# Side-chain swaps in a minibinder against an ArsR family regulator

A tryptophan on a loop marked one edge of the binding site on the target, a DNA-binding transcriptional regulator of the ArsR family from Nonomuraea. Beside it stretched a nonpolar surface bordered by acidic residues. All structures and binding outcomes described here were predicted by computation, and none was measured in an assay.

Target sequence: MEITDPRAMRALAHPLRLDLIDLLGRIGPATAAVCARHLGSTQASCSFHLRQLAKYGYVVQAESEDQRERPWRVADLRQSWSASEGGIAAAELERVFVEREAVRLLDWSQARPEAPEEWRSAAFLSGVTAPLTARELDEVGERLLEVLAPYIARTTGQASVPEDARFVRILLTGTPLPEDS

Starting binder sequence: SSSSESAEELQRRFVKAMKKAVEDGDPEAAEEAVKTLLRAARRHGKGVQLYMWMMMQPFLMALARQ

Here is the predicted structure of the unmutated complex.
Amino acid sequence: MEITDPRAMRALAHPLRLDLIDLLGRIGPATAAVCARHLGSTQASCSFHLRQLAKYGYVVQAESEDQRERPWRVADLRQSWSASEGGIAAAELERVFVEREAVRLLDWSQARPEAPEEWRSAAFLSGVTAPLTARELDEVGERLLEVLAPYIARTTGQASVPEDARFVRILLTGTPLPEDS
Amino acid sequence: SSSSESAEELQRRFVKAMKKAVEDGDPEAAEEAVKTLLRAARRHGKGVQLYMWMMMQPFLMALARQ
């Protein structure tokens, strides 16, 4: 937990492990069997990956009077957040992140015809190509994240959340295009 | 003390600020803690930034359930 090493970052570079962490954040403490039902996976696979996540301090087993099926929960970040920059480990984590975002985009594209009109109308997909300096691109990224900060903070439950709110995924990315040669 | 804040120091500062905001029931403090993290994280390498983004959301959701 207190040791920084690239193995902790690499341990997150697995789609099911990221799905398990996201799920436990959204639904609270849950057994491996519950996780498997939500994720369309097996209890054995979820149990294995939860144990791997626990090895690196990302999740812990919650207290339970019934010790047959102790639920898992997201660990307290204050005590478990330890990561180092690593070239290969960082690249692997980025690859898994990008692949998961691509799957989400495709899933929405397939689900859109059956979605409620208000969500079809509100959902957006936009791309912009513009000439920017690296400094300007960095500034754009910062401003876009600041727009989102109130909604990110809303997930702590401190502000009231409207009854008709639902979880929304917003991907922000800005990258230079390959240079022509 | 040191010349720049480490990723671990940034994490501790964010967690402390966010836990206090939740304890106080203070949504403006929670928003400010997020903004501060977002600005500070950009001074670190991309691997650290990605890790912070991936872990921030589950942490915040789990904190809300306490």
């Amino acid at each position: 937990m207190e040791i920084t090493d690239p193995r902790a970052m690499r341990a997150l570079a697995h789609p099911l492990r990221l799905d398990l962490i996201d799920l436990l954040g959204r639904i609270g403490p849950a057994t491996a069997a519950v996780c498997a039902r939500h994720l369309g996976s097996t209890q054995a696979s979820c149990s294995f990956h939860l144990r791997q996540l626990a090895k690196y301090g990302y999740v812990v087993q919650a207290e339970s009077e019934d010790q047959r099926e102790r639920p898992w929960r997201v660990a307290d970040l204050r005590q478990s957040w330890s990561a180092s920059e690593g070239g290969i480990a960082a690249a692997e984590l980025e690859r898994v992140f990008v692949e998961r975002e691509a799957v989400r985009l495709l899933d929405w594209s397939q689900a859109r015809p059956e979605a409620p009109e208000e969500w079809r109308s509100a959902a957006f997909l936009s791309g912009v190509t513009a000439p920017l300096t690296a400094r300007e691109l960095d500034e754009v990224g910062e401003r876009l994240l600041e727009v989102l900060a109130p909604y990110i903070a809303r997930t702590t439950g401190q502000a009231s959340v409207p009854e008709d709110a639902r979880f929304v995924r917003i991907l922000l990315t800005g990258t230079p295009l390959p240079e022509d040669s | 003390s040191s010349s720049s804040e480490s990723a671990e120091e940034l994490q501790r500062r964010f967690v402390k600020a966010m836990k206090k905001a939740v304890e106080d029931g203070d949504p403006e403090a929670a928003e400010e803690a997020v903004k501060t993290l977002l600005r500070a994280a950009r001074r670190h390498g991309k691997g650290v930034q990605l890790y912070m983004w991936m872990m921030m959301q589950p942490f915040l959701m789990a904190l809300a359930r306490q």

The binder had 66 residues in three helices. Helix 1 met the loop carrying that tryptophan, target W81, helix 2 followed the target helix around L145, and helix 3 lay across the nonpolar surface. Each variant was made from the best design up to that point, called the template.

## V48E

The helix 3 swap V48E had no appreciable predicted effect. Valine had rested against target E85, whereas glutamate only grazed target A83, suggesting that the original contact mattered little. The starting design remained the template.

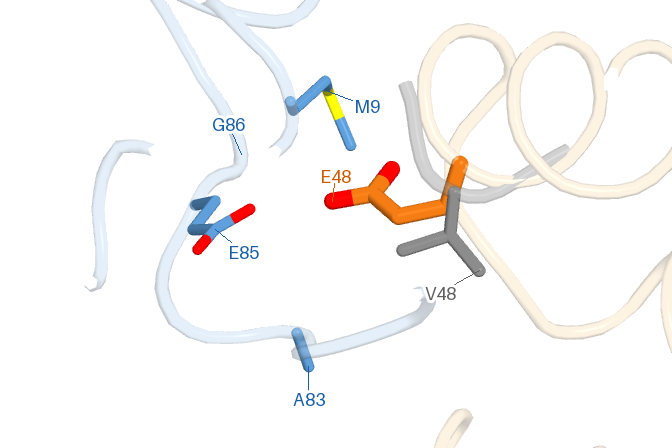
V48E near target A83 and E85, with the old side chain in gray, the new one in orange and target residues in blue. Only one of the repeated predictions is pictured each time, with dashes for its possible hydrogen bonds; a bond that most other predictions lack is treated as absent in the text.

## Y51F

The calculation was indifferent to Y51F in helix 3, and the swap was not kept. Phenylalanine retained the tyrosine's contacts with target M9, L12, Y58 and W81 and added L93. In this template, the hydroxyl appeared dispensable.

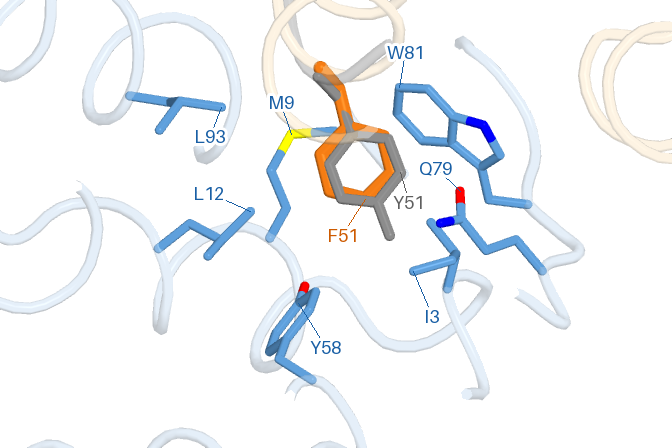
Y51F among target M9, L12, Y58, W81 and L93.

## E31M+V48I

E31M+V48I was disfavored by the calculation. On helix 2, methionine touched target P150 as glutamate had, while isoleucine at binder position 48 kept target E85 and added A83. These similar contacts did not explain the decline.

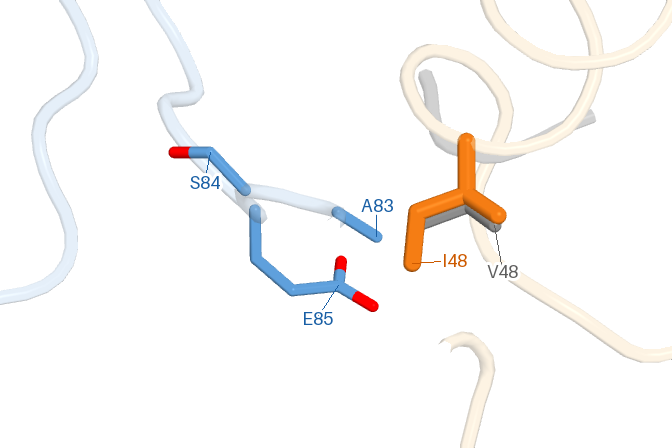
V48I beside target A83, S84 and E85.

## Q11L+R65S

Q11L+R65S was predicted to stabilize the complex and became the template. On helix 1, glutamine had hydrogen-bonded to target L77 and W81; leucine instead lay against L77, R78 and Q79. At the end of helix 3, serine gave up the arginine's hydrogen bonds to the backbone of target G25 and R26. Meanwhile, binder Y51 gained a hydrogen bond to the backbone of target R78. A better fit along the loop may have outweighed the losses, although neither swap was tried alone.

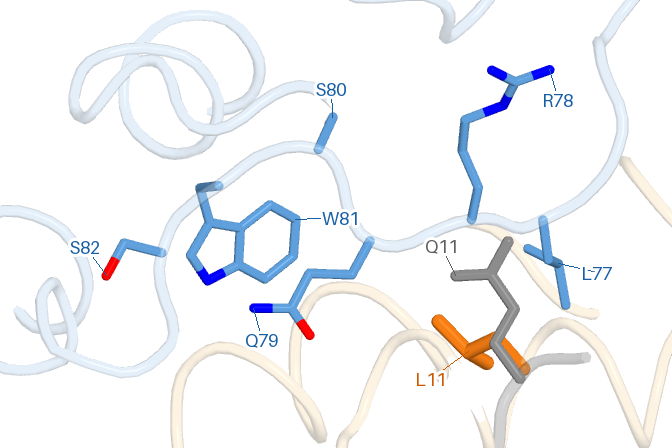
Q11L against target L77, R78, Q79 and W81.

## Y51W

Y51W was expected to hurt. Tryptophan reached target M9, A83 and L93 and hydrogen-bonded to Y58, but the bond to the R78 backbone disappeared, and binder L11 lost target R78 and Q79. The larger ring may have gained its contacts at the loop's expense.

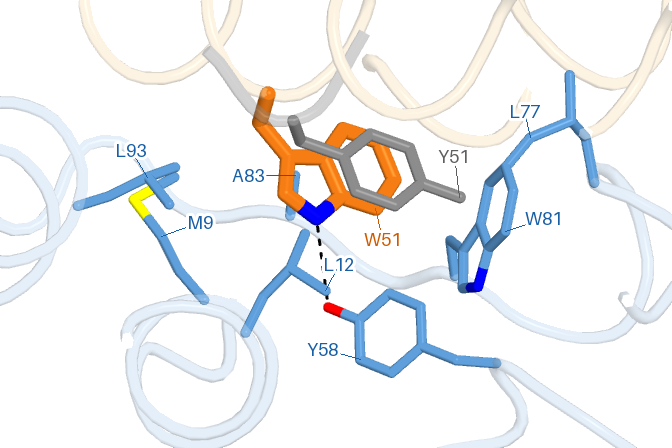
Y51W among target M9, Y58, W81, A83 and L93.

## M54R

The predicted effect of M54R in helix 3 was strongly negative. Methionine had nestled among target L18, L93 and F97. Arginine formed a salt bridge with target D22 and a hydrogen bond to the L18 backbone, but left L93 and F97 and approached the positively charged R100. The new polar bonds apparently could not repay the lost nonpolar packing and likely repulsion.

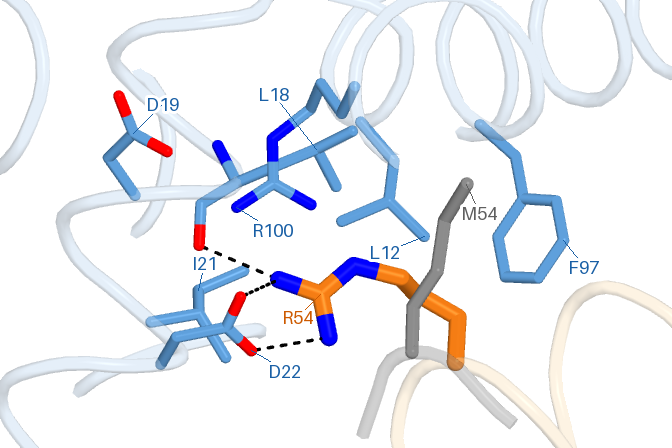
M54R near target L18, D22, F97 and R100.

## Q57F+P58H

The variant carrying Q57F+P58H in helix 3 was expected to be a much weaker binder. Glutamine had only brushed target T155 and F167, and phenylalanine scarcely reached D22. Histidine kept the proline's partners, target I21 and V74, yet the binder shifted on the target, possibly because the bulkier pair did not fit.

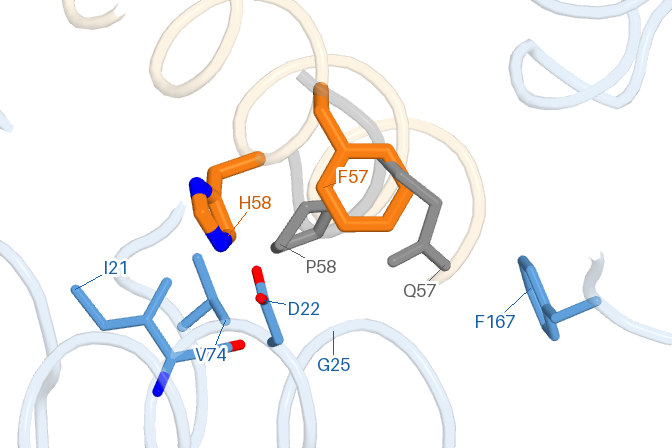
Q57F+P58H beside target I21, D22, V74 and F167.

## K19N

K19N in helix 1 was predicted to destabilize the complex. Lysine had formed a salt bridge with target D76, whereas the shorter, neutral asparagine found no lasting partner. Binder Y51 also lost its bond to target R78, suggesting that the charge pair helped hold the loop in place.

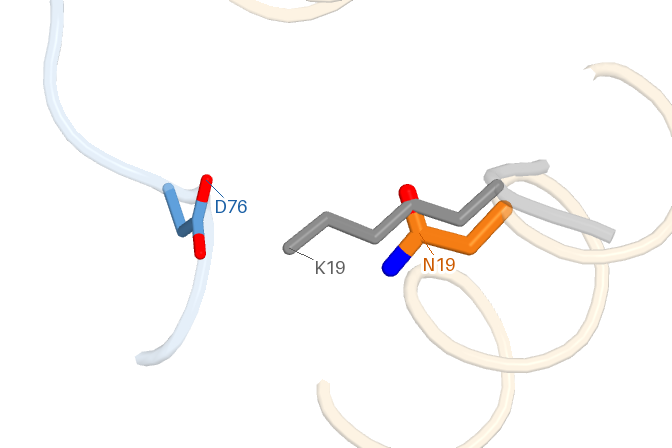
K19N opposite target D76.

## P27Q+M55T

The calculation strongly disfavored P27Q+M55T. Glutamine on helix 2 preserved the proline's contacts with target Q158 and A159. On helix 3, methionine had spanned target I21, Y58 and L77, of which threonine reached only Y58. Lost nonpolar packing was a plausible cause, though removing the proline could also have contributed.

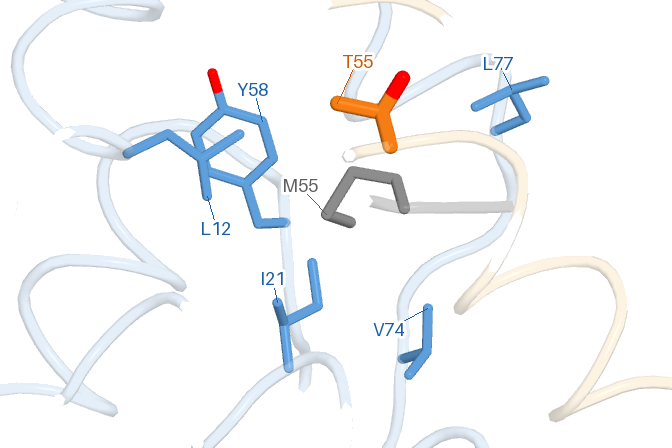
M55T among target I21, Y58 and L77.

## R39Q+P58M

R39Q+P58M was expected to hurt severely. In the template, binder R39 on helix 2 had paired with target E142 and E146, and binder P58 had fitted against target I21 and V74. The variant could not be placed reliably on the target, so lost charge pairing and crowding by methionine remained conjectures.

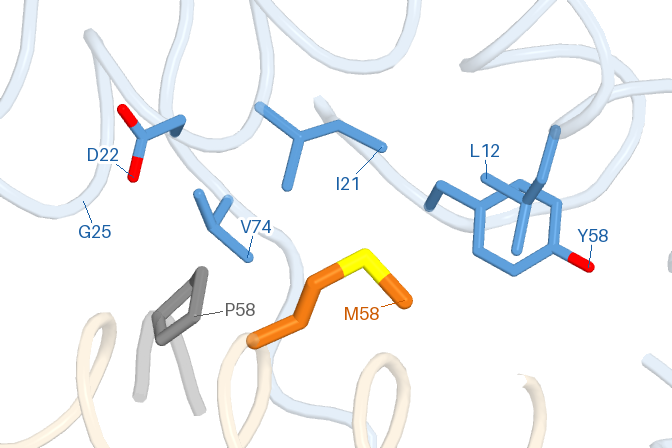
P58M with target I21, G25 and V74.

## M18L+M54E

For M18L+M54E, the predicted effect was large and negative. Binder M18 on helix 1 had touched target T156, and binder M54 had met target L18, L93 and F97. No trustworthy arrangement of the new complex emerged. Burying a carboxylate among nonpolar residues would probably be costly, but the two swaps were not separated.

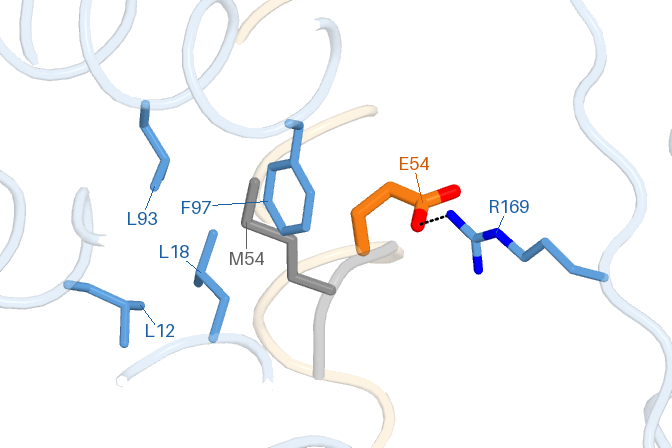
M54E with target L18, L93 and F97.

## Y51E+F59V

Y51E+F59V, both in helix 3, was predicted to destabilize the complex greatly. Glutamate hydrogen-bonded to target Y58 and the S82 backbone but lost the tyrosine's hold on L77 and R78. Valine touched target W81, where phenylalanine had covered D76 and L77. Removing both rings seemed to disturb the fit along the loop.

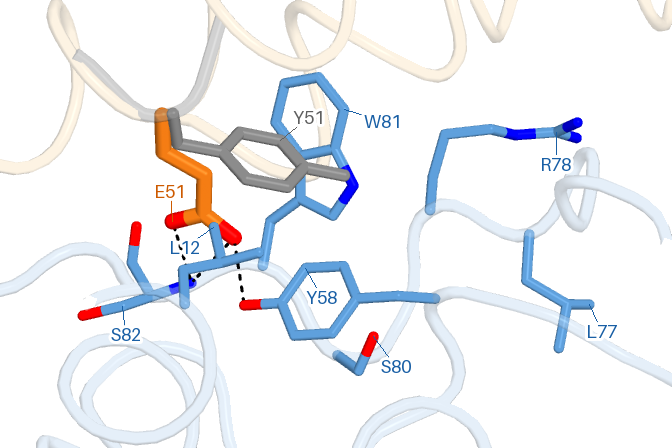
Y51E near target Y58, R78, W81 and S82.

## E31R

With E31R, the design was expected to be a weaker binder. Arginine lay against target P150 just as glutamate had, so the local contacts offered no explanation. Farther away, binder L11 and V15 lost contacts with the target loop.

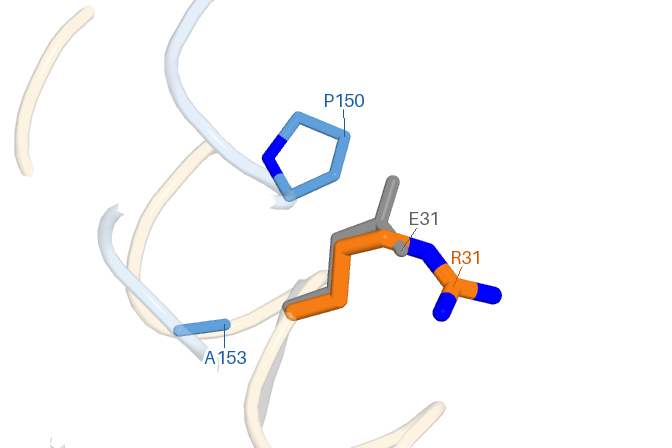
E31R beside target P150 and A153.

## E31N+L38H

The helix 2 pair E31N+L38H was heavily disfavored by the calculation. Asparagine touched target A149 instead of P150, and histidine kept the leucine's contact with target L145 while adding E142. A polar ring may have suited that nonpolar partner poorly, though every variant altering binder E31 had fared worse.

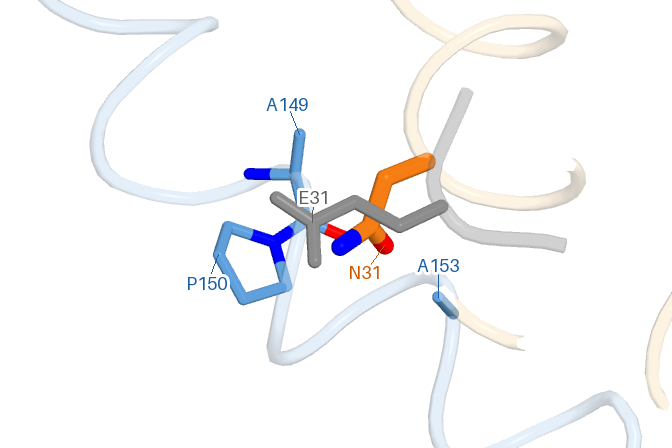
E31N near target A149, P150 and A153.

## M54I

M54I was expected to help, and it joined Q11L+R65S in the template. Isoleucine met the same target residues as methionine, L18, L93 and F97, while binder W53 gained contact with target F97 and binder K46 settled against target E94. A branched, less flexible side chain may have filled this nonpolar site more economically, consistent with the poor outcomes of both variants that put a charge there.

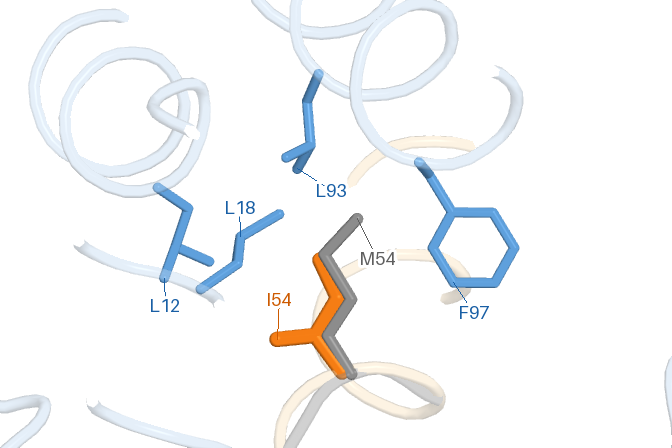
M54I among target L12, L18, L93 and F97.

## V22A+F59Y

V22A+F59Y had a strongly negative predicted effect. On helix 1, valine had touched target T156 and Q158, but alanine hardly reached Q158. Tyrosine kept the phenylalanine's contact with target L77 but not D76, and binder Y51 lost its bond to target R78. Either the smaller side chain or the added hydroxyl could have been responsible.

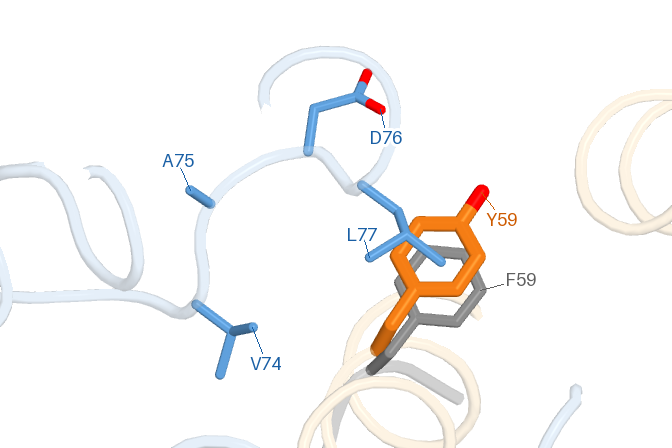
F59Y beside target V74, D76 and L77.

## Y51I+F59V

The calculation disfavored Y51I+F59V. Isoleucine met target M9, L12 and W81 in place of Y58, L77 and the R78 backbone, and valine kept only target L77. The salt bridge from binder K19 to target D76 also vanished. Nonpolar character alone was apparently insufficient to replace this aromatic pair.

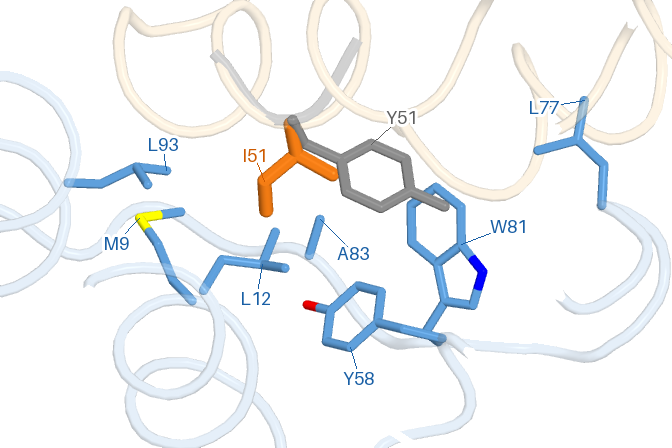
Y51I among target M9, L12, Y58 and W81.

## K46R+V48E

K46R+V48E in helix 3 was predicted to stabilize the complex and was carried forward. Arginine preserved the lysine's salt bridge with target E94, and glutamate leaned on target W81, whereas valine had lacked a stable partner in this template. Binder L38 and R42 also gained contacts with target A149 and L145, respectively. V48E alone had been neutral in the starting design, so the gain could have come from arginine, the combination or the changed background.

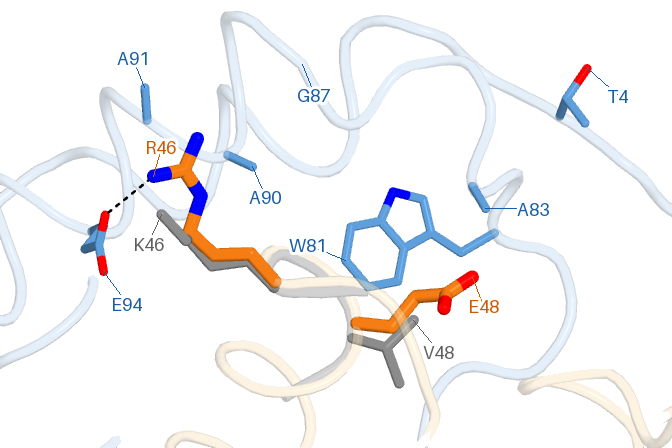
K46R+V48E with target W81, A90 and E94.

## Q11L+K46R+V48E+M54I+R65S

The best design overall carried these five swaps. Its interface was modelled with confidence, and it was expected to be a much stronger binder than the starting design.

Final binder sequence: SSSSESAEELLRRFVKAMKKAVEDGDPEAAEEAVKTLLRAARRHGRGEQLYMWIMMQPFLMALASQ

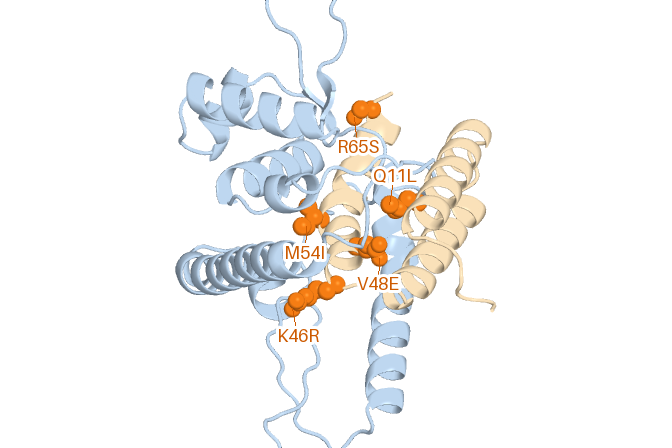
The whole final complex, with the target in pale blue, the binder in pale orange and side chains that differ from the start as orange spheres.

The predictions favored a nonpolar center on binder helix 3: isoleucine at position 54 against target L18, L93 and F97, a long methionine at 55 reaching target I21, Y58 and L77, and a compact proline at 58. Along the target loop, they favored binder L11, introduced together with S65, the aromatic pair Y51 and F59, and a positive side chain at 19 facing target D76. Phenylalanine was tolerated at binder position 51, but was tried only before the tyrosine bonded to target R78.

Around this center, the preferred design set binder L38 against target L145, retained binder E31 and placed binder E48 on target W81. Binder R39, R42 and R46 supplied positive charge opposite the target's acidic border of E94, D138, E142 and E146.

The clearest things to avoid, each shown by a single swap, were arginine at binder position 54 or 31, tryptophan at 51 and asparagine at 19. With less certainty, because the swaps came in pairs, the predictions also argued against shortening binder residues 22 or 55, enlarging 58, replacing F59, making 38 polar or removing the charge at 39. New polar bonds were generally not favored when they came at the cost of the nonpolar center or the fit against the loop.